Nanobody variants against a Mesorhizobium antibiotic biosynthesis monooxygenase

The target is antibiotic biosynthesis monooxygenase from an unclassified Mesorhizobium: MTQSPAKITAILTPHPGKAADLEALLVAMAPHCRAEPGNLRWDVWRNQANPECYILDELYRDRDAVEAHRGTPHYQDYLARIPSLADRSAFVLEAVSVS

The starting binder is a nanobody, numbered sequentially along its chain: QVQLQESGGGLVQAGGSLRLSCAASGFAVGTVYMGWYRQAPGKEREFVAAIYPNGNLIYADSVKGRFTISRDNAKNTVYLQMNSLKPEDTAVYYCAALILRRGRERTYWGQGTQVTVSS

The predicted pose of the binder on its target:
């Protein structure tokens, strides 16, 4: 059976004065995420205006790839660092209409 | 309802030890990321230690070799054993859990416990 792709969208609102540190962490992490065998996309987006926030656009081949991602050293380091830098919400998504 | 309650803080002399506890309810500590963070007066909240569902442990460089995070799933409690305490360890220590609810994953915080290390 073909597993459906797994979609995660994270929204990160940097703490006051922390936007540059947050962006640096995300940019440094991205190549490691993209190198994961099951990763299809790991992109960092930023709101063009106020309020300042960063959006992670994550797509994985399947749920097993998400679990592999969550076990990586770069994910675990990111998760440990984020609370000092930002308020983070991550949404685990299912497709309604995707191409 | 998610609740995290820290305990075990207090006043201790440099070189001493303390064990912090984080009692959790509303979720199982073994199923989520659990972390300890601390905030000293006038400073930003900083990472101390974390334990992941798979048992992996991560420590800040400043506490490696002195602090140990552990959990007891039967008691639904996470611990921070702090040895060889230094005055710079003085802070409010917070327990944090990363919990998925209603499709949204967020960090939940306890109210904190004060640790004061005198020289």
């Amino acid at each position: 059976m073909t597993q459906s792709p797994a979609k995660i969208t994270a929204i990160l609102t940097p703490h006051p004065g922390k936007a540059a540190d947050l962006e640096a962490l995300l940019v440094a992490m991205a190549p490691h995420c993209r190198a994961e065998p099951g990763n299809l996309r790991w992109d960092v987006w930023r709101n063009q205006a106020n309020p300042e926030c960063y959006i992670l656009d994550e797509l994985y081949r399947d749920r097993d790839a998400v679990e592999a991602h969550r076990g990586t050293p770069h994910y675990q380091d990111y998760l440990a660092r984020i609370p000092s830098l930002a308020d983070r919400s991550a949404f685990v998504l299912e497709a309604v209409s995707v191409s | 309802q998610v609740q995290l309650q820290e305990s075990g803080g207090g006043l201790v002399q440099a070189g001493g030890s303390l064990r912090l506890s984080c009692a959790a309810s509303g979720f199982a500590v073994g199923t989520v990321y659990m972390g300890w963070y601390r905030q000293a007066p006038g400073k930003e909240r900083e990472f101390v230690a974390a334990i992941y569902p798979n048992g992996n442990l991560i420590y800040a460089d400043s506490v490696k070799g002195r602090f140990t995070i552990s959990r007891d799933n039967a008691k639904n409690t996470v611990y921070l054993q702090m040895n060889s305490l230094k005055p710079e360890d003085t802070a409010v220590y917070y327990c944090a859990a990363l919990i998925l609810r209603r499709g949204r994953e967020r960090t939940y915080w306890g109210q904190g416990t004060q640790v004061t290390v005198s020289s």

All structures and binding effects here are computed, and would need experiments to confirm them.

Binder N54 grazes target Q76, and binder G103 shares a backbone hydrogen bond with target V92. Suppose someone swaps in N54->L and G103->L. Would that be an upgrade for binding?

Prediction: No, a large downgrade from the start. The variant has no reliable modelled pose, so contacts cannot explain the loss, and neither edit can be singled out.

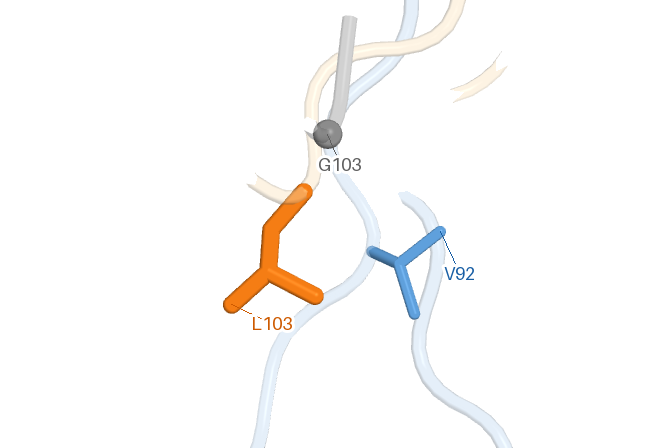
G103->L beside target V92, with the old residue in gray, the new one in orange and the target in blue. Each close-up shows one of several predicted models, with close polar atoms joined by dashes; the discussion ignores those that don't recur across predictions.

Binder N56, in the CDR2 loop, hydrogen-bonds to Q76 on a target helix. Is N56->L bad news for binding?

Prediction: Yes, it's bad news. Leucine only brushes target G71. Its side chain cannot form hydrogen bonds, so the lost link to Q76 is the likely cost.

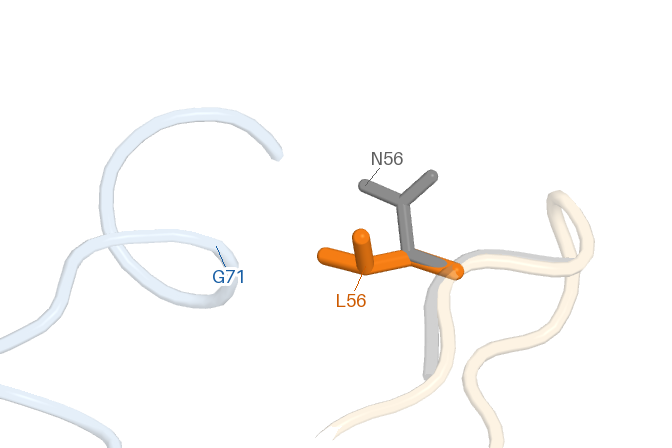
N56->L near target G71, with the old binder laid onto the new pose.

Binder I58 rests against target Q76, while G103, in the binder's CDR3 loop, pairs with the backbone of target V92. What happens to binding with I58->L and G103->L?

Prediction: It likely goes down. L58 only skims target D77 and A80, while L103 keeps the backbone bond and adds packing against V92. Both variants carrying G103->L fare poorly, hinting that the loop prefers glycine's flexibility.

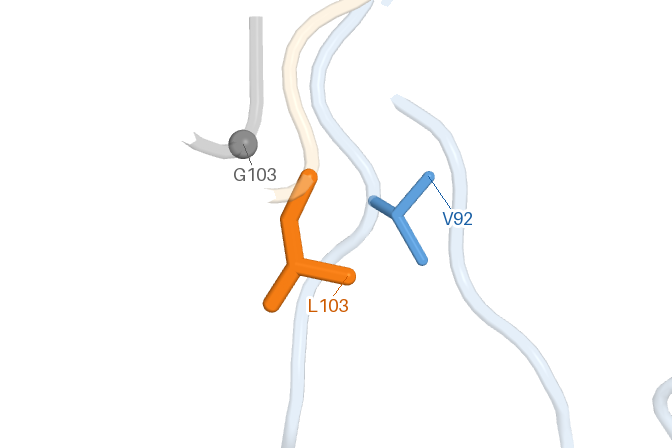
G103->L beside target V92.

Binder N54 lies at the edge of target Q76, and binder R104 lies against target S89 and F91, hydrogen-bonding to the serine. Would N54->D with R104->V be an upgrade?

Prediction: Yes, an upgrade, and both edits enter the best design so far. D54 still only grazes Q76, V104 sits against F91, and binder R106 takes over the bond to S89. Valine favors extended backbones and may suit this target strand, though either edit could supply the gain.

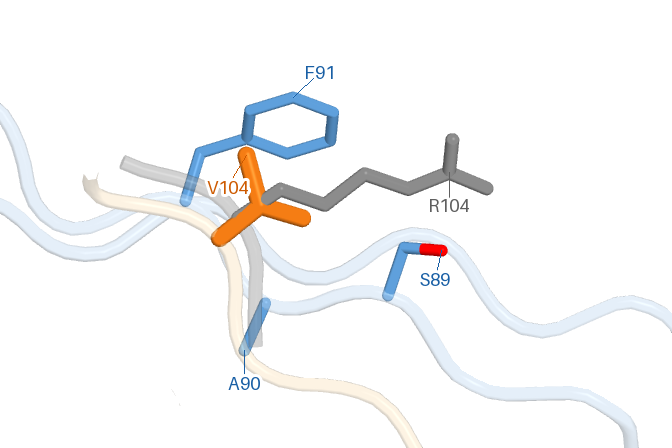
R104->V with target S89, A90 and F91.

Binder Y33, in CDR1, covers L79 and A80 on the target helix. May I ask whether Y33->W is bad news for binding?

Prediction: Yes, it's bad news. Tryptophan keeps the contact with L79 but loses A80, perhaps because its larger ring system fits this patch awkwardly.

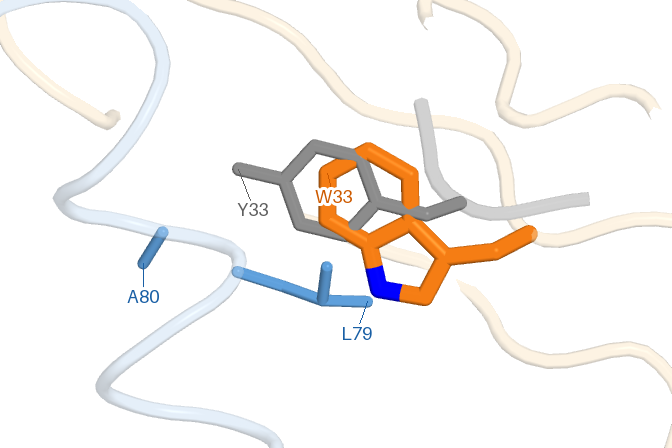
Y33->W with target L79 and A80.

Binder V104 leans on target F91. What happens to binding in the V104->S variant?

Prediction: It likely drops sharply. Serine still meets F91, but binder R106 stops packing against target S89. A small polar group is probably a poor partner for the phenyl ring, and may hold the loop less firmly.

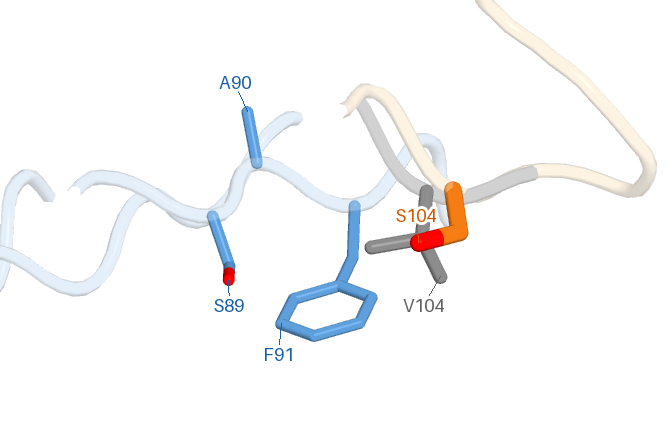
V104->S with target S89, A90 and F91.

Binder Y33 covers target L79 and A80, and binder L100 meets target V92. Binder E105 forms a salt bridge with target R88 and a backbone bond with target A90. Suppose someone swaps in Y33->V, L100->D and E105->W. Is that an upgrade?

Prediction: No, a large downgrade. W105 lies against target L79 and R88, but V33 hardly reaches L79 and D100 only brushes target R70. The pose shifts, and although binder I58 gains contact with target D77, three links break: binder E44 to target K18, binder R45 to target S84, and binder G103 to target V92. Removing a charge pair and nonpolar packing together plausibly unseats the binder.

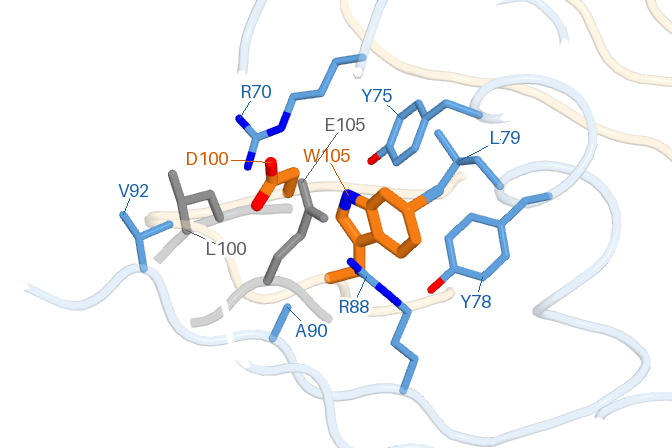
E105->W and L100->D among target residues including R70, L79, R88, A90 and V92.

Binder Y33 touches target L79 and A80, binder V104 touches target F91, and binder R106 hydrogen-bonds to target S89. Are Y33->I, V104->Y and R106->E bad news together?

Prediction: Yes, very bad news. I33 keeps only L79, Y104 skims target R70 and A90, and E106 finds no lasting partner. The links to target K18, S84 and V92 break again, and binder R102 approaches the similarly charged target R63. Disturbed pairing between CDR3 and the target strand may explain much of this.

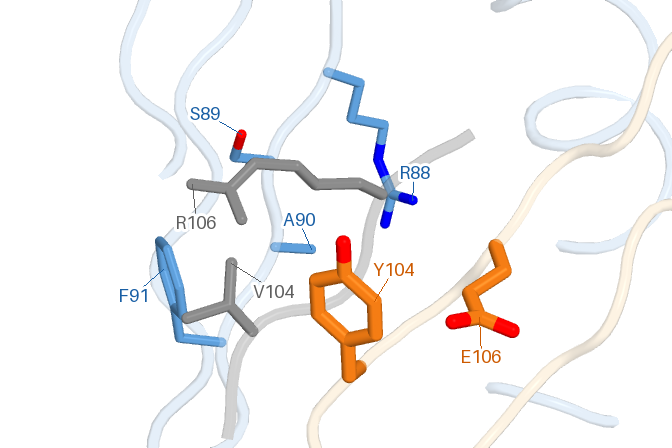
V104->Y and R106->E with target R88, S89, A90 and F91.

Binder I58 rests against target Q76. What happens to binding with I58->L alone?

Prediction: It likely goes up, and L58 joins the best design so far. Leucine only grazes target D77 and A80, but binder Y52 now reaches target L79 and binder V104 reaches target S89, so the benefit seems indirect. This also casts suspicion on G103->L in the earlier pairing.

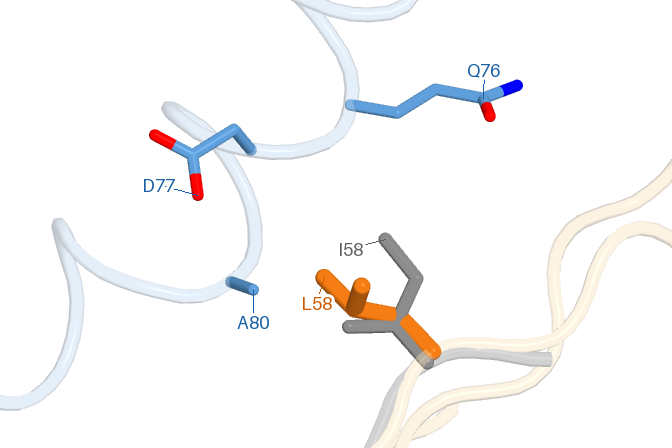
I58->L with target Q76, D77 and A80.

Binder Y52 lies against target Q76 and L79 and hydrogen-bonds to the Q76 backbone. Would swapping in Y52->P be an upgrade?

Prediction: No, a large downgrade. Proline scarcely reaches Q76, and binder N56 loses its bond to that residue, although binder L58 gains contact there. Proline removes the aromatic surface and probably distorts CDR2 as well.

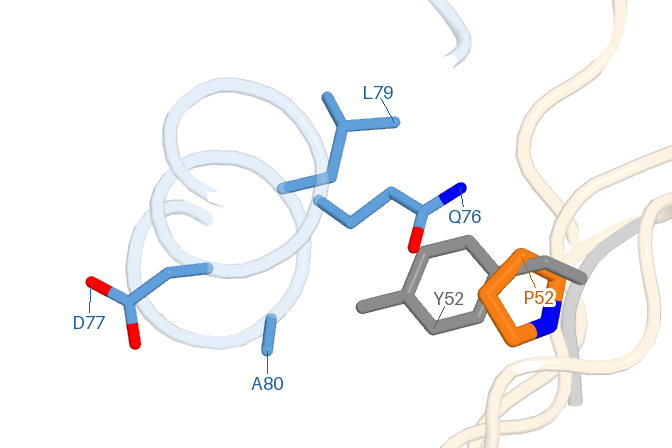
Y52->P with target Q76, D77, L79 and A80.

Binder L58 lightly touches target D77 and A80, as binder T107 does target P83 and R88. May I ask whether L58->F with T107->D is bad news?

Prediction: Yes, very bad news. F58 presses on target Q76 and D107 forms a salt bridge with R88. However, binder D54 and N56 both lose hydrogen bonds to Q76, and binder Y33 loses target A80. The new contacts apparently cannot repay these losses.

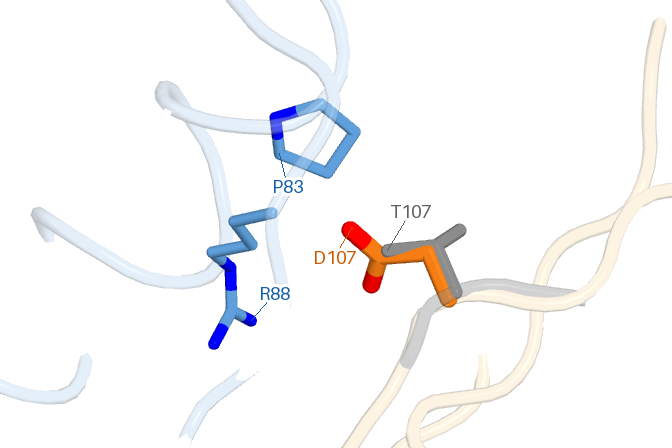
T107->D with target P83 and R88.

Binder Y33 and Y52 together cover target Q76, L79 and A80, while binder T107 skims target P83 and R88. What happens to binding with Y33->E, Y52->W and T107->Q?

Prediction: It likely falls a long way. E33 has no stable contact, W52 keeps only packing against Q76, and Q107 brushes P83. Placing a charge beside the nonpolar helix patch is one plausible cause.

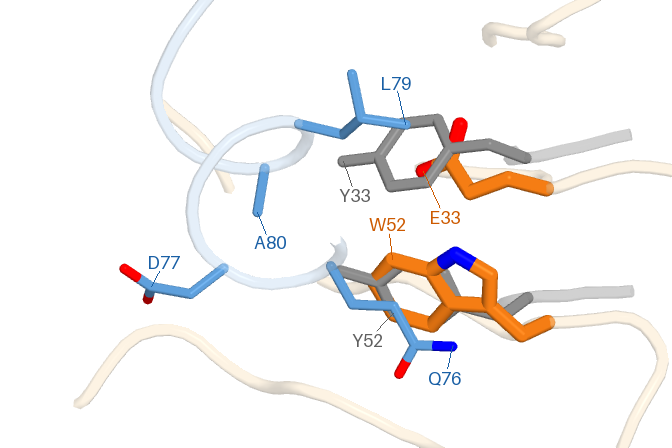
Y52->W and Y33->E with target Q76, D77, L79 and A80.

Binder Y33 sits on target L79 and A80, and binder G103 bonds to the backbone of target V92. Suppose someone swaps in Y33->L and G103->K. Is that an upgrade?

Prediction: No, a large downgrade. Both positions keep their contacts and K103 adds packing against V92, so local contacts do not explain it. Elsewhere, binder R45, Y52 and D54 lose links to target S84, L79 and Q76, respectively. Replacing the glycine is again a suspect.

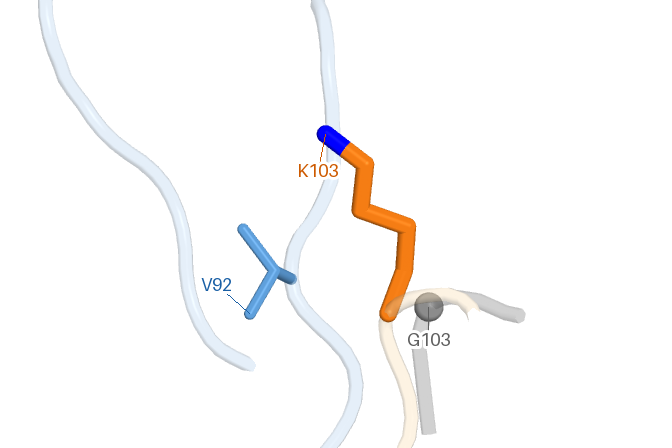
G103->K beside target V92.

Binder Y33 spans target L79 and A80. Is Y33->V on its own bad news for binding?

Prediction: Yes, it's bad news. Valine touches only L79, and binder Y52 loses its contact with that residue. Valine is probably too short to cover the patch.

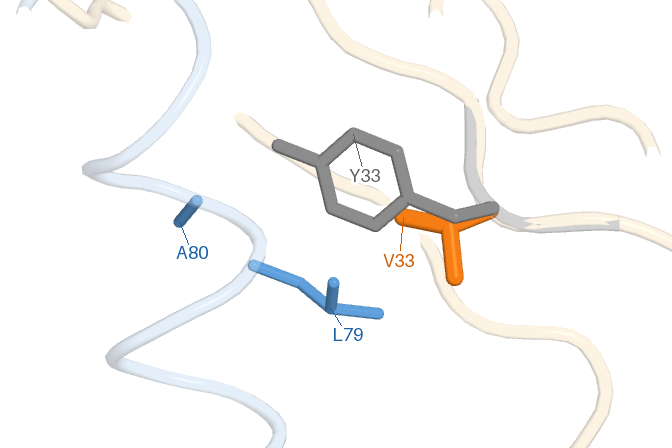
Y33->V with target L79 and A80.

Binder Y52 contacts target L79 and Q76, bonding to the latter's backbone. What happens to binding in the Y52->L variant?

Prediction: It likely goes down. Leucine still meets Q76 but gives up the backbone bond and L79, and binder D54 loses its bond to Q76. A flat aromatic ring may cover this helix face better.

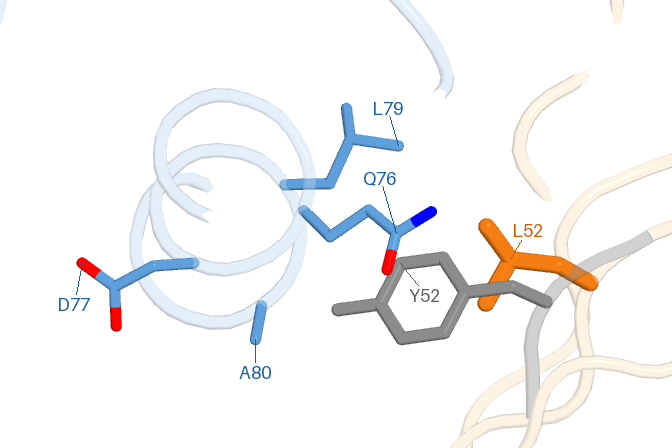
Y52->L with target Q76, D77, L79 and A80.

Binder Y33 covers target L79 and A80, binder L58 grazes target D77 and A80, and binder L98 meets target L79. Would Y33->M, L58->N and L98->I together be an upgrade?

Prediction: Yes, an upgrade, and all three enter the best design so far. M33 keeps both contacts, N58 touches the helix lightly, and I98 reaches target P83 as well as L79. Binder L100 gains packing against target V92, while binder R45 loses its bond to target S84 and binder Y52 loses L79. A closer nonpolar fit may be responsible, but no single edit can take the credit.

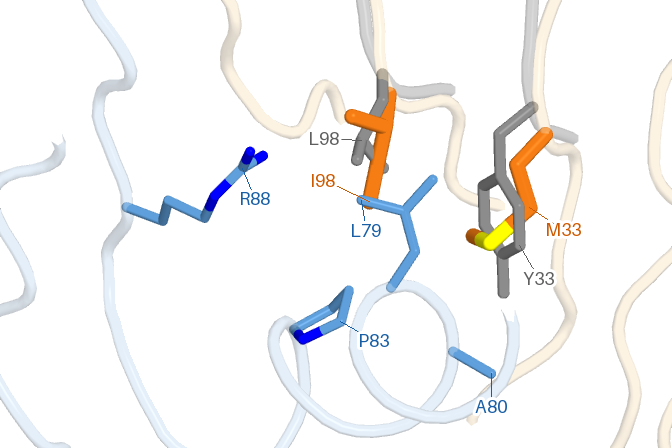
L98->I and Y33->M with target L79, A80, P83 and R88.

Binder M33 lies on target L79 and A80, and binder Y52 rests on target Q76 and bonds to its backbone. May I ask whether M33->F with Y52->F is bad news?

Prediction: No, neither good nor bad, so the best design so far stays. F33 covers the same pair, and F52 gives up the hydrogen bond while touching Q76 and L79. The ring at position 52 may matter more than its hydroxyl, though the two edits could offset each other.

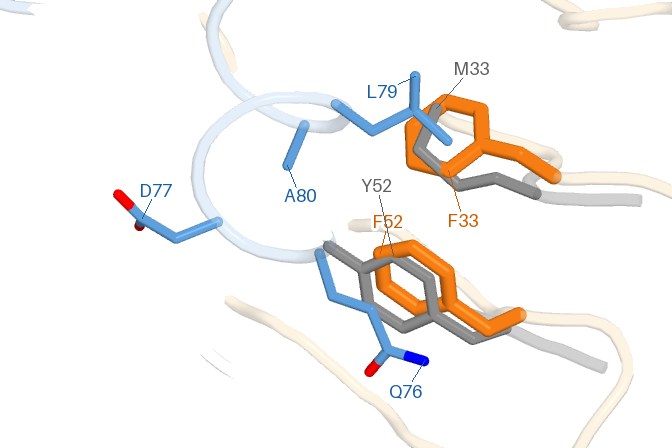
Y52->F and M33->F with target Q76, D77, L79 and A80.

The best design overall carries Y33->M, N54->D, I58->N, L98->I and R104->V. It has a confidently modelled interface and is predicted to bind far better than the start: QVQLQESGGGLVQAGGSLRLSCAASGFAVGTVMMGWYRQAPGKEREFVAAIYPDGNLNYADSVKGRFTISRDNAKNTVYLQMNSLKPEDTAVYYCAAIILRRGVERTYWGQGTQVTVSS

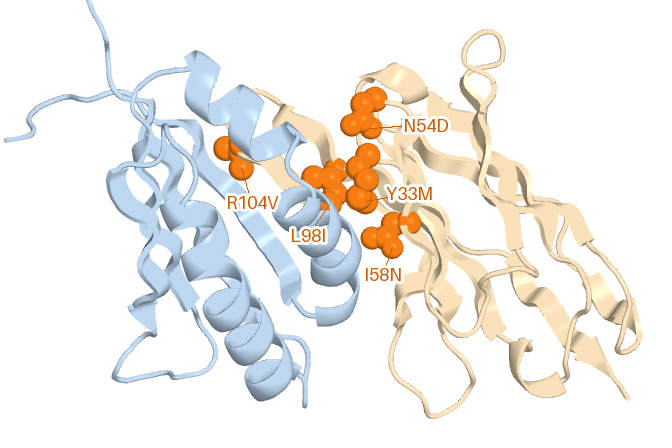
The final complex, with the target in pale blue, the binder in pale orange and side chains that differ from the start as orange spheres.

Around target L79, A80 and P83, the predictions favor nonpolar cover from binder M33 and I98, supported by framework Y37, F47 and W109. Binder position 33 does best reaching both L79 and A80, which valine and tryptophan fail to do. At target Q76, they favor an aromatic ring at binder position 52 and hydrogen-bonding side chains such as D54 and N56.

Along the target strand from R88 to V92, the predictions favor a binder with nonpolar L100 and V104, glycine at 103, E105 paired with target R88, and R106 bonded to target S89. Binder E44 adds a salt bridge to target K18. The predictions argue against serine at binder position 104, proline or leucine at 52, leucine at 56 and, less certainly, larger residues at 103 or acidic ones facing the nonpolar patches.